# Reading an antibody interface with 5'-nucleotidase

The target, 5'-nucleotidase (residues unprefixed): MTPDVWVRVNSAAFGGRMVRADTIEQVRWDRKTPQHLILTLHNGDEVHQDVRGGAPIDDMDDAEGDELAEHLVSAIARASDRPGGHILDLRRDEATGRLGWFRTPLVDKPWAE

The starting antibody Fv (heavy chain H:, light chain L:, each numbered sequentially): VH: QVQLVQSGAEVKKPGSSVKVSCKASGGTSRIRTVSWVRQAPGQGLEWMGWIILKNRKTNYAQKFQGRVIITADESSNTAYMELNSLKSEDTAVYYCAKQSLVGIDPDLPPTFGPLSIWGQGTMVTVSS VL: DIVLTQTPLSLPVSLGDQASISCRSSQSLVNSNGSTYLHWYLQKPGQSPKLLIYKVSRRFSGVPDRFSGSGSGTDFTLKISRVEAEDLGVYFCSQDTQDLRTTFGAGTKLELK

Predicted structure:
């Protein structure tokens, strides 16, 4: 059974879109464009994930950008090992300001009753 | 291009306290987490603790628990380290450094990155 | 606390030599997310430490490719393929795996014979 994992991506040009995780061939951080993670899809498209999270100008360093890219790859892998469908989205924690990938199961709680 | 600029050198007597400042300047970036690290003359590096500037949450090395107070002012992008009850063995260069802190994943504990940007250091000399 | 033991404490070299520095941890540095949080810093005489390598093998921005890191679990190595004068100084390994608390190795002084 193919896992149903989706990544929510916010592109400056197009706003939000949902990308099926199994269509992602590459995730990279590029220090020349520190405001984005770059996702390359197997159909040739590049999508950009804004990593500023809506905050006033906030550039990540190389270690943070690389960690965030790797975090997405590992989050996809772990979500794929779970039953059901999942959404991964980039979230900034309000209390700490930390940036990371958050997994939300697609299971509707009313259905779980 | 963010730089961490620390307050100047200090000479202190045993039993007193010192407070060192660390201000992020240059560029437009905000520093979210700062660690403090000291180095006695001719010695290695010794981590003292960190602070998250936004919520002022701290974590201190066991050796300094009870003597160190790390504070921050997010609006001025400045962290402070205060060390109390100074002894001669506290003579050291005190550094602040940007601590990378990435990872909100409900399935995993939070992660740290390395100390990627360091201040110039503040010499604190404790002598009678 | 996790103890990092560096060897050697002093490493005399001639310019152009290959240099190898070991860092051994008292316990595994593999985080529950699968990554290994072992880093290397260089402190040149009279300067603040600077990040060289993060997460075992990742070169930070501006670090020449003659620096490489390797290892797993508890045993880690920093190599310099051809030592240059600007590489002289003290090398520290560090970890921040457990309880978000950092520890450092004692340092290895790379110096001319």
């Amino acid at each position: 059974m193919t896992p149903d994992v989706w990544v929510r991506v916010n592109s400056a040009a197009f706003g939000g879109r949902m990308v099926r995780a199994d269509t992602i061939e590459q995730v990279r951080w590029d220090r020349k464009t520190p405001q984005h993670l770059i996702l390359t899809l197997h159909n040739g498209d590049e999508v950009h994930q804004d990593v500023r999270g809506g905050a006033p100008i906030d550039d990540m360093d190389d270690a943070e950008g690389d960690e965030l890219a790797e975090h997405l790859v590992s989050a996809i892998a772990r979500a794929s090992d779970r039953p059901g469908g999942h959404i991964l989205d980039l979230r900034r924690d309000e209390a700490t300001g930390r940036l990371g990938w958050f997994r939300t199961p697609l299971v509707d709680k009313p259905w779980a009753e | 291009q963010v730089q961490l600029v620390q307050s100047g050198a200090e000479v202190k007597k045993p039993g007193s306290s010192v407070k060192v400042s660390c201000k992020a300047s240059g560029g437009t970036s905000r520093i979210r987490t700062v660690s403090w690290v000291r180095q006695a003359p001719g010695q290695g590096l010794e981590w003292m603790g960190w602070i998250i500037l936004k919520n002022r949450k701290t974590n201190y090395a066991q050796k300094f628990q009870g003597r160190v107070i790390i504070t921050a002012d997010e609006s001025s992008n400045t962290a402070y380290m205060e060390l109390n009850s100074l002894k001669s063995e506290d003579t050291a260069v005190y550094y602040c450094a940007k601590q990378s802190l990435v990872g909100i994943d409900p399935d995993l504990p939070p992660t740290f990155g390395p100390l990627s940007i360091w201040g110039q250091g503040t010499m604190v000399t404790v002598s009678s | 606390d996790i103890v990092l033991t560096q060897t050697p404490l002093s490493l005399p070299v001639s310019l152009g030599d290959q240099a190898s520095i070991s860092c051994r941890s008292s316990q595994s540095l593999v985080n529950s997310n699968g990554s290994t949080y072992l880093h290397w810093y260089l402190q040149k005489p009279g300067q603040s430490p600077k990040l060289l390598i993060y997460k075992v093998s990742r070169r930070f921005s501006g670090v020449p490719d003659r620096f490489s890191g390797s290892g797993s679990g508890t045993d880690f190595t920093l190599k310099i393929s051809r030592v240059e004068a600007e590489d002289l100084g003290v090398y520290f390994c560090s970890q921040d795996t457990q309880d978000l608390r950092t520890t450092f190795g004692a340092g290895t002084k790379l110096e001319l014979k």

Nothing here is measured: the structures and the outcomes are both computed predictions.

## The heavy-chain loops and nearby light-chain positions

Q: What does H:G103->P/L:V30->L do to the starting design?

A: The mutant ranks far better and becomes the best design so far. In CDR-H3, the glycine makes backbone hydrogen bonds to R98 and L99. Proline gives these up and lays its ring against E67, L68 and H71 on a target helix, probably stiffening the loop too. Neither residue at L:30 has a lasting target contact, so proline is the likelier cause, though the pair does not isolate it.

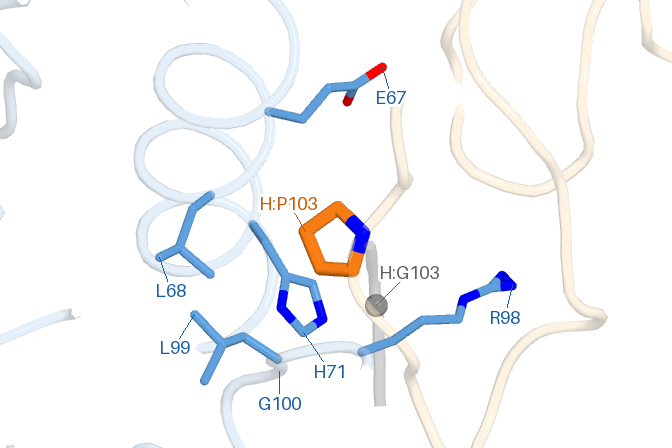
H:G103->P near E67, L68, H71, R98 and L99, with the old side chain gray, the new one orange and the target's residues blue. The close-ups each come from a single predicted structure, whose polar contacts are dashed; the text goes by what most predictions agree on, which may be fewer bonds.

Q: How does H:R32->Y/H:Q99->N/L:S35->K fare?

A: It ranks worse and is dropped. Tyrosine replaces a like-charge encounter with R92 by a hydrogen bond, but forfeits the arginine's salt bridge to D58. L:K35 adds salt bridges to E67 and E70, while H:99 only grazes E64 either way. Losing the charge beside D58 may outweigh the gains, but the mutations cannot be judged separately.

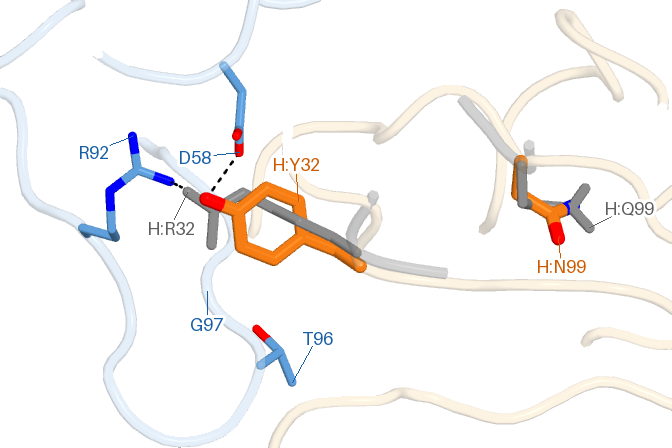
H:R32->Y/H:Q99->N, shown with D58, R92 and G97.

Q: What happens with H:P103->V alone?

A: The modelled interface deteriorates, so proline stays. Valine touches the same E67, L68 and H71, which suggests that covering this patch is only part of the job. Proline's ring also restricts the backbone, and may hold the loop in a shape that valine does not.

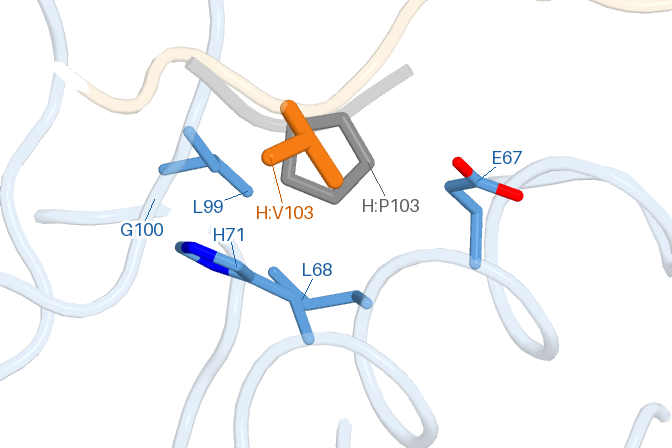
H:P103->V beside E67, L68 and H71.

Q: What is the effect of H:S100->N?

A: The ranking is about the same, and serine is retained. Both small polar side chains hydrogen-bond to D61 and rest against E64, so asparagine appears to do the same work.

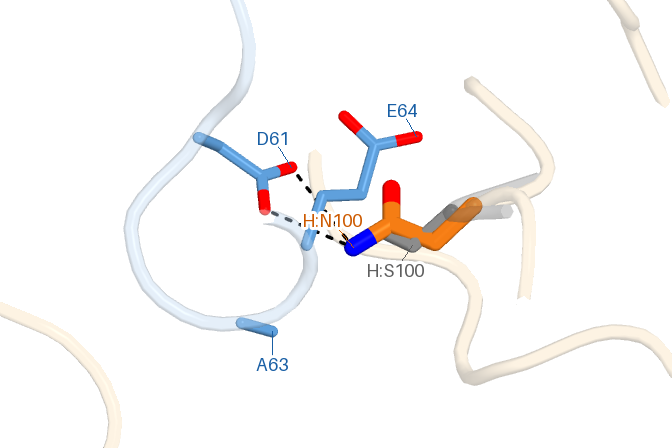
H:S100->N with D61, A63 and E64.

Q: How does H:N55->I/L:Y37->W compare with the best design so far?

A: The predicted effect is negative, and neither mutation is kept. Isoleucine touches A95 but cannot make the asparagine's hydrogen bond to its backbone. Tryptophan still lies against E67, without the tyrosine's hydrogen bond. Each site loses a polar link, and either loss could account for the decline.

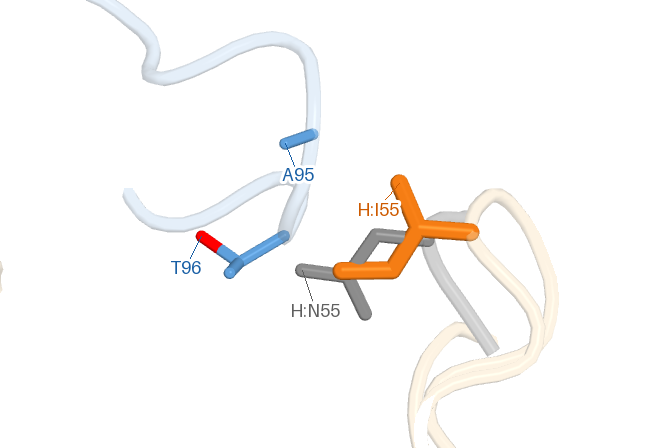
H:N55->I next to A95 and T96.

## Around the acidic stretch from D61 to D66

Q: What follows from H:S116->G/L:Y54->P?

A: This mutant ranks far worse and is discarded. Beforehand, H:S116 hydrogen-bonds to D61, while L:Y54 covers A63 and hydrogen-bonds to D66. The mutant cannot be placed reliably on the target, so its contacts are unknown. Both hydroxyl groups are gone, and a framework proline might also distort the neighbouring CDR-L2.

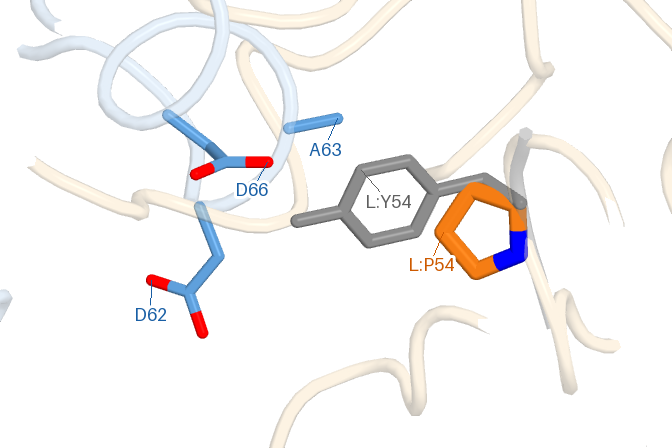
L:Y54->P, laid onto the earlier design's pose, with D62, A63 and D66.

Q: What does L:S61->T change?

A: The predicted effect is roughly neutral, so serine remains. Serine hydrogen-bonds to R31 and D62, whereas threonine keeps only the bond to D62. The link to R31 therefore seems dispensable.

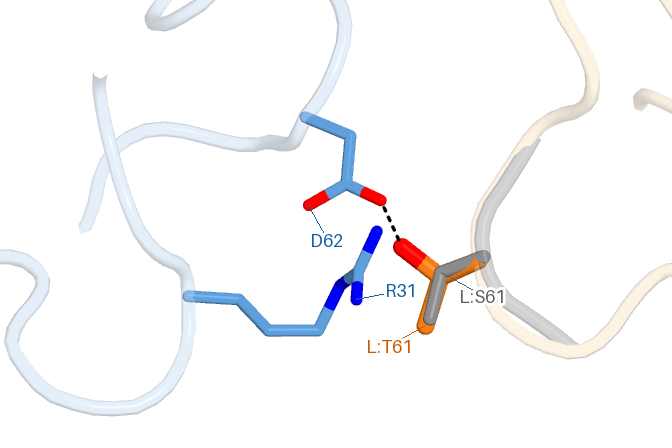
L:S61->T beside R31 and D62.

## CDR-H3 and the target's strands

Q: Where does H:I104->T/H:F112->Y rank?

A: It ranks worse and is set aside. Threonine preserves the backbone hydrogen bond with L99 and the contacts with R98 and F102, but loses the isoleucine's contact with D93. H:Y112 sits more fully against R98 than phenylalanine does. A smaller, more polar residue at H:104 may cover the strands less well, although the added hydroxyl at H:112 could also matter.

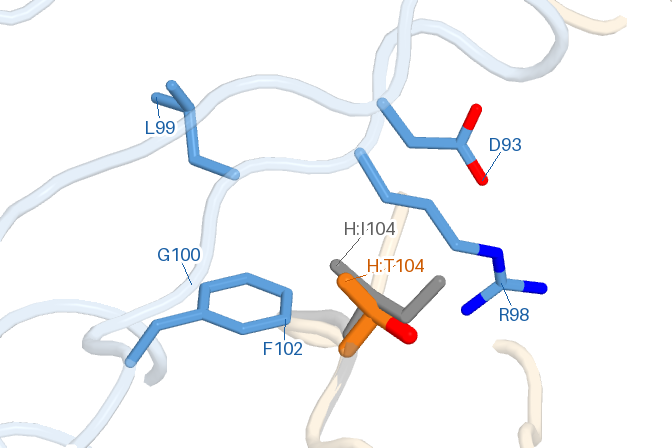
H:I104->T with D93, R98, L99 and F102.

Q: What is the result of H:P103->G/H:P106->F?

A: The modelled interface deteriorates sharply, and both prolines stay. H:P106 touches only F102, while phenylalanine spreads over R91, D93, R98 and G100 to F102, with a backbone hydrogen bond to W101. Glycine regains its backbone bond with L99 but leaves E67, L68 and H71. The earlier mutants at H:103 point to removal of that proline as a likely cost. A broader footprint at H:106 does not rescue the pair.

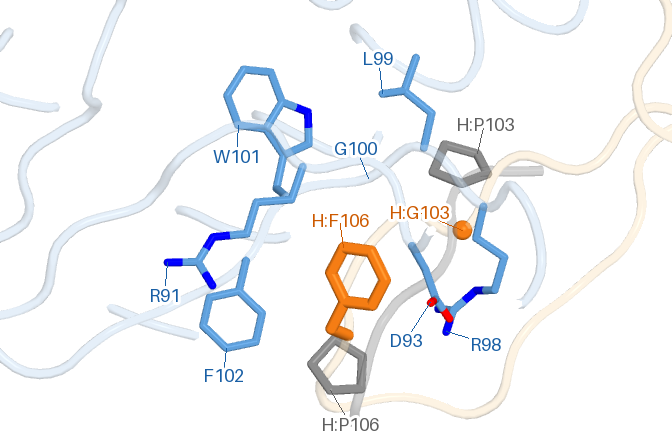
H:P103->G/H:P106->F with R91, D93 and R98 to F102.

## The rim of the interface

Q: How does the design respond to H:I52->S/L:S61->N?

A: Its rank barely moves, and the mutations are not adopted. Serine at H:52 loses the isoleucine's contact with T96. Asparagine at L:61 hydrogen-bonds to R31 and leans on it, but lets go of D62. Neither lost contact looks essential, unless opposing effects cancel.

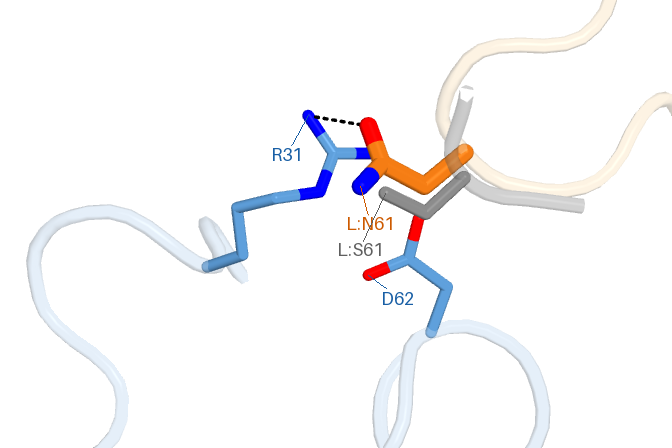
L:S61->N near R31 and D62.

Q: What comes of H:T28->K?

A: The modelled interface is about as good as before, and threonine stays. Threonine lies against I57, D58 and D59, while lysine touches only I57. Despite the nearby aspartates, it forms no salt bridge: opposite charges can be neighbours without pairing.

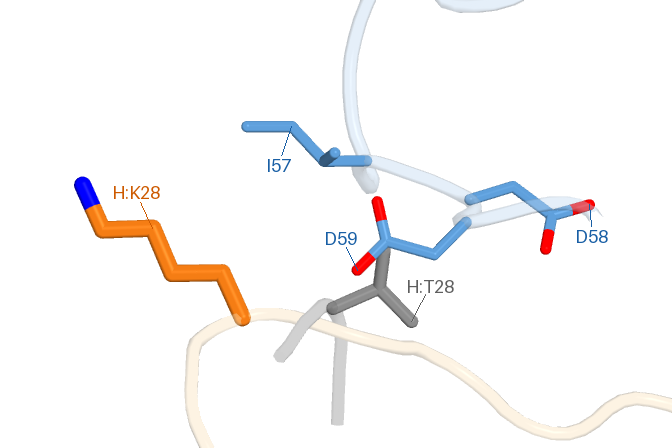
H:T28->K alongside I57, D58 and D59.

Q: What about H:T28->V/H:T111->G/L:S61->P?

A: The predicted effect is negative, leaving the best design so far unchanged. Valine merely brushes P56 and I57, glycine keeps the backbone hydrogen bond to R98, and proline touches D62 without the serine's hydrogen bonds. Elsewhere, H:R32 loses its salt bridge to D58. Other replacements at H:28 and L:61 are tolerated, so that lost bridge or altered backbone flexibility may be responsible, but no single mutation can be blamed.

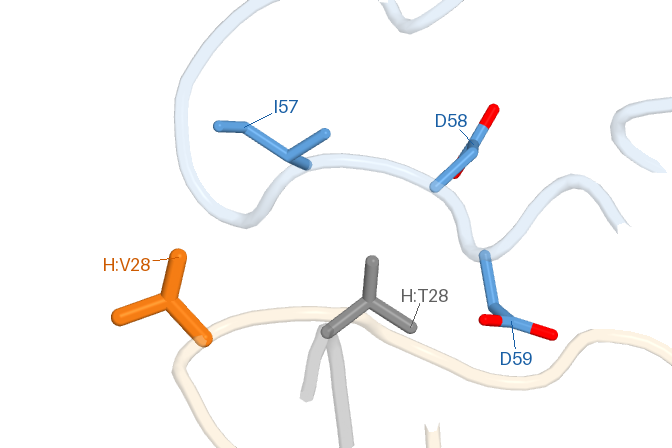
H:T28->V alongside I57, D58 and D59.

## CDR-H3 between helix and strands

Q: What does H:I104->Y/H:L108->Y/L:D96->T do?

A: The modelled interface improves, and all three mutations are carried forward. H:Y104 keeps the isoleucine's contacts with D93, R98 and F102 and its backbone bond with L99. H:Y108 settles against R78, which leucine hardly reaches, and L:96 has no stable target contact before or after. Aromatic rings pair well with arginine's flat, charged end, a plausible source of the gain, though the credit belongs to the set.

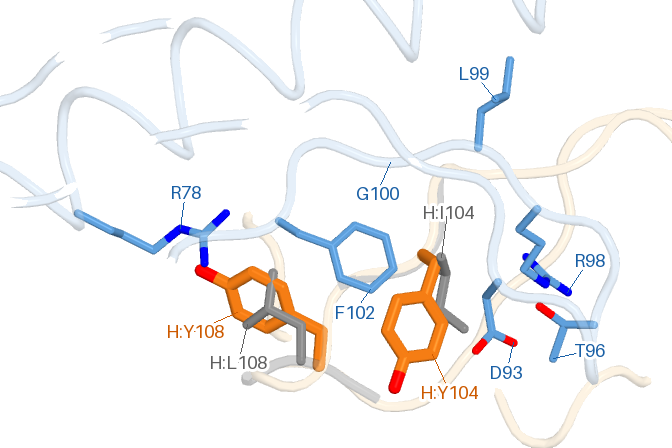
H:I104->Y/H:L108->Y with R78, D93, R98 and F102.

Q: How does H:V102->Y fare on this background?

A: It ranks far worse, so valine is kept. Tyrosine touches A63 and E67, but the position's backbone hydrogen bond to R98 disappears, as does the contact between H:F112 and R98. The large ring probably does not fit beside the helix without shifting the loop away from that arginine.

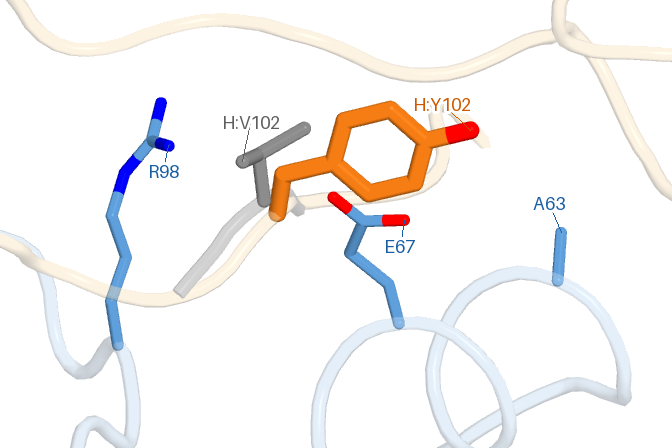
H:V102->Y among A63, E67 and R98.

## Around the E94 loop and the acidic helix

Q: What is the outcome of H:K54->T?

A: The predicted effect is positive, making this the best design so far. The lysine only skims E94, and threonine has no persistent target contact, so local contacts do not explain the gain. The new ones arise in CDR-H1: H:S29 hydrogen-bonds to R52, and H:R30 gains a backbone bond with I57 and a salt bridge to D58. Removing a long, charged side chain may let that neighbouring loop settle.

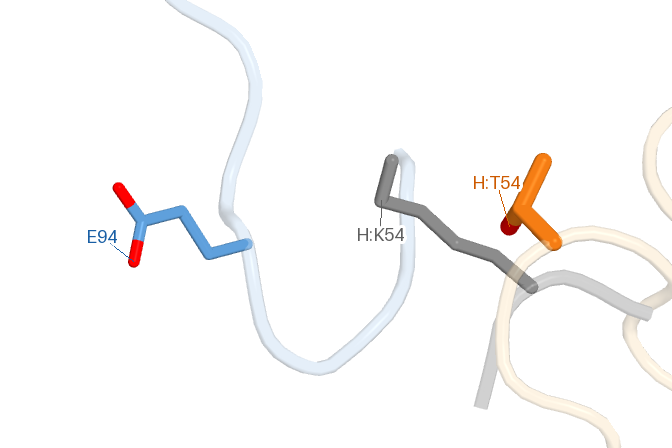
H:K54->T shown with E94.

Q: What difference does H:Y104->M make?

A: The rank is essentially unchanged, and tyrosine stays. Methionine retains the contacts with D93, R98 and F102 and the backbone bond with L99, and also packs against R91, R92 and L99. A large, mostly nonpolar side chain seems sufficient here, aromatic or not, and touching more residues brings no evident benefit.

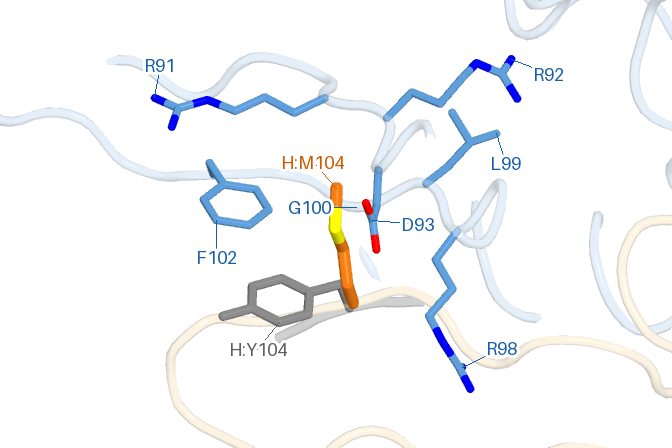
H:Y104->M with R91, R92, D93, R98, L99 and F102.

Q: How does H:S100->N/H:L101->M/L:Y54->F compare?

A: It ranks worse and is not kept. Asparagine preserves the contacts with D61 and E64. Methionine still touches R98, but the backbone hydrogen bond from H:101 to E64 is lost. Phenylalanine covers A63 and D66 without the hydroxyl that bonds to D66. Since H:S100->N alone is neutral on an earlier background, suspicion falls on the other two mutations.

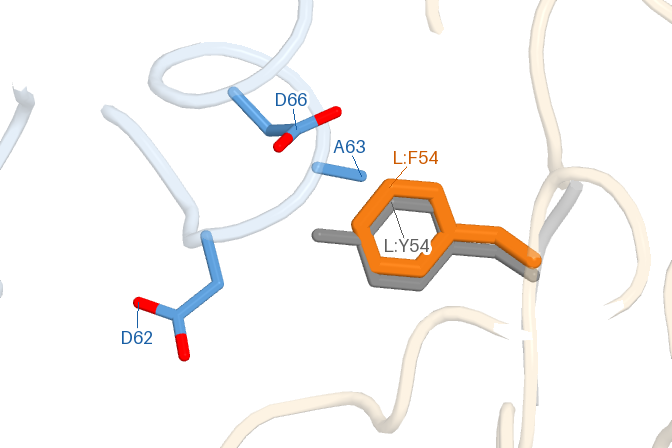
L:Y54->F beside D62, A63 and D66.

## The whole interface

The overall best design carries H:K54->T/H:G103->P/H:I104->Y/H:L108->Y/L:V30->L/L:D96->T. It ranks far better than the start, and its interface is predicted with confidence.

Its sequence: VH: QVQLVQSGAEVKKPGSSVKVSCKASGGTSRIRTVSWVRQAPGQGLEWMGWIILTNRKTNYAQKFQGRVIITADESSNTAYMELNSLKSEDTAVYYCAKQSLVPYDPDYPPTFGPLSIWGQGTMVTVSS VL: DIVLTQTPLSLPVSLGDQASISCRSSQSLLNSNGSTYLHWYLQKPGQSPKLLIYKVSRRFSGVPDRFSGSGSGTDFTLKISRVEAEDLGVYFCSQTTQDLRTTFGAGTKLELK

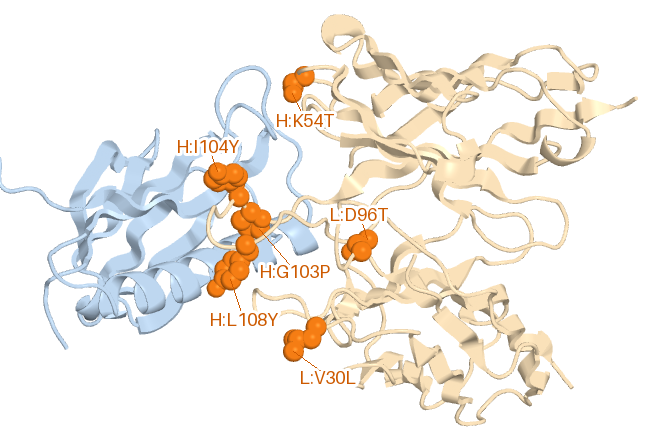
The final complex, with the target pale blue, the binder pale orange and the side chains that differ from the start as orange spheres.

The predictions favor a CDR-H3 that spans the target's helix and strands. That means a compact valine at H:102, proline at H:103 against E67, L68 and H71, and a large residue such as tyrosine or methionine at H:104 over D93, R98 and F102. Backbone hydrogen bonds to R98 and L99 tie this loop to the strands. Tyrosine at H:108 against R78 is favored as part of a group of mutations.

Around this core, the favored design answers charge with charge. H:R30 and H:R32 meet D58, H:K98 meets D59, D61 and E64, and L:K55 and L:R58 cover D66, E67 and E70 between them, while H:D105 and H:D107 face R78. Hydrogen-bonding side chains at H:55, H:116, L:37 and L:54 also appear worth keeping, though the evidence comes only from combined mutations.

The predictions tolerate lysine at H:28 and small polar swaps at H:100 and L:61, and prefer threonine to lysine at H:54. They argue against a bulky ring at H:102, against replacing H:P103, and against giving up established hydrogen bonds or salt bridges simply to touch more of the target.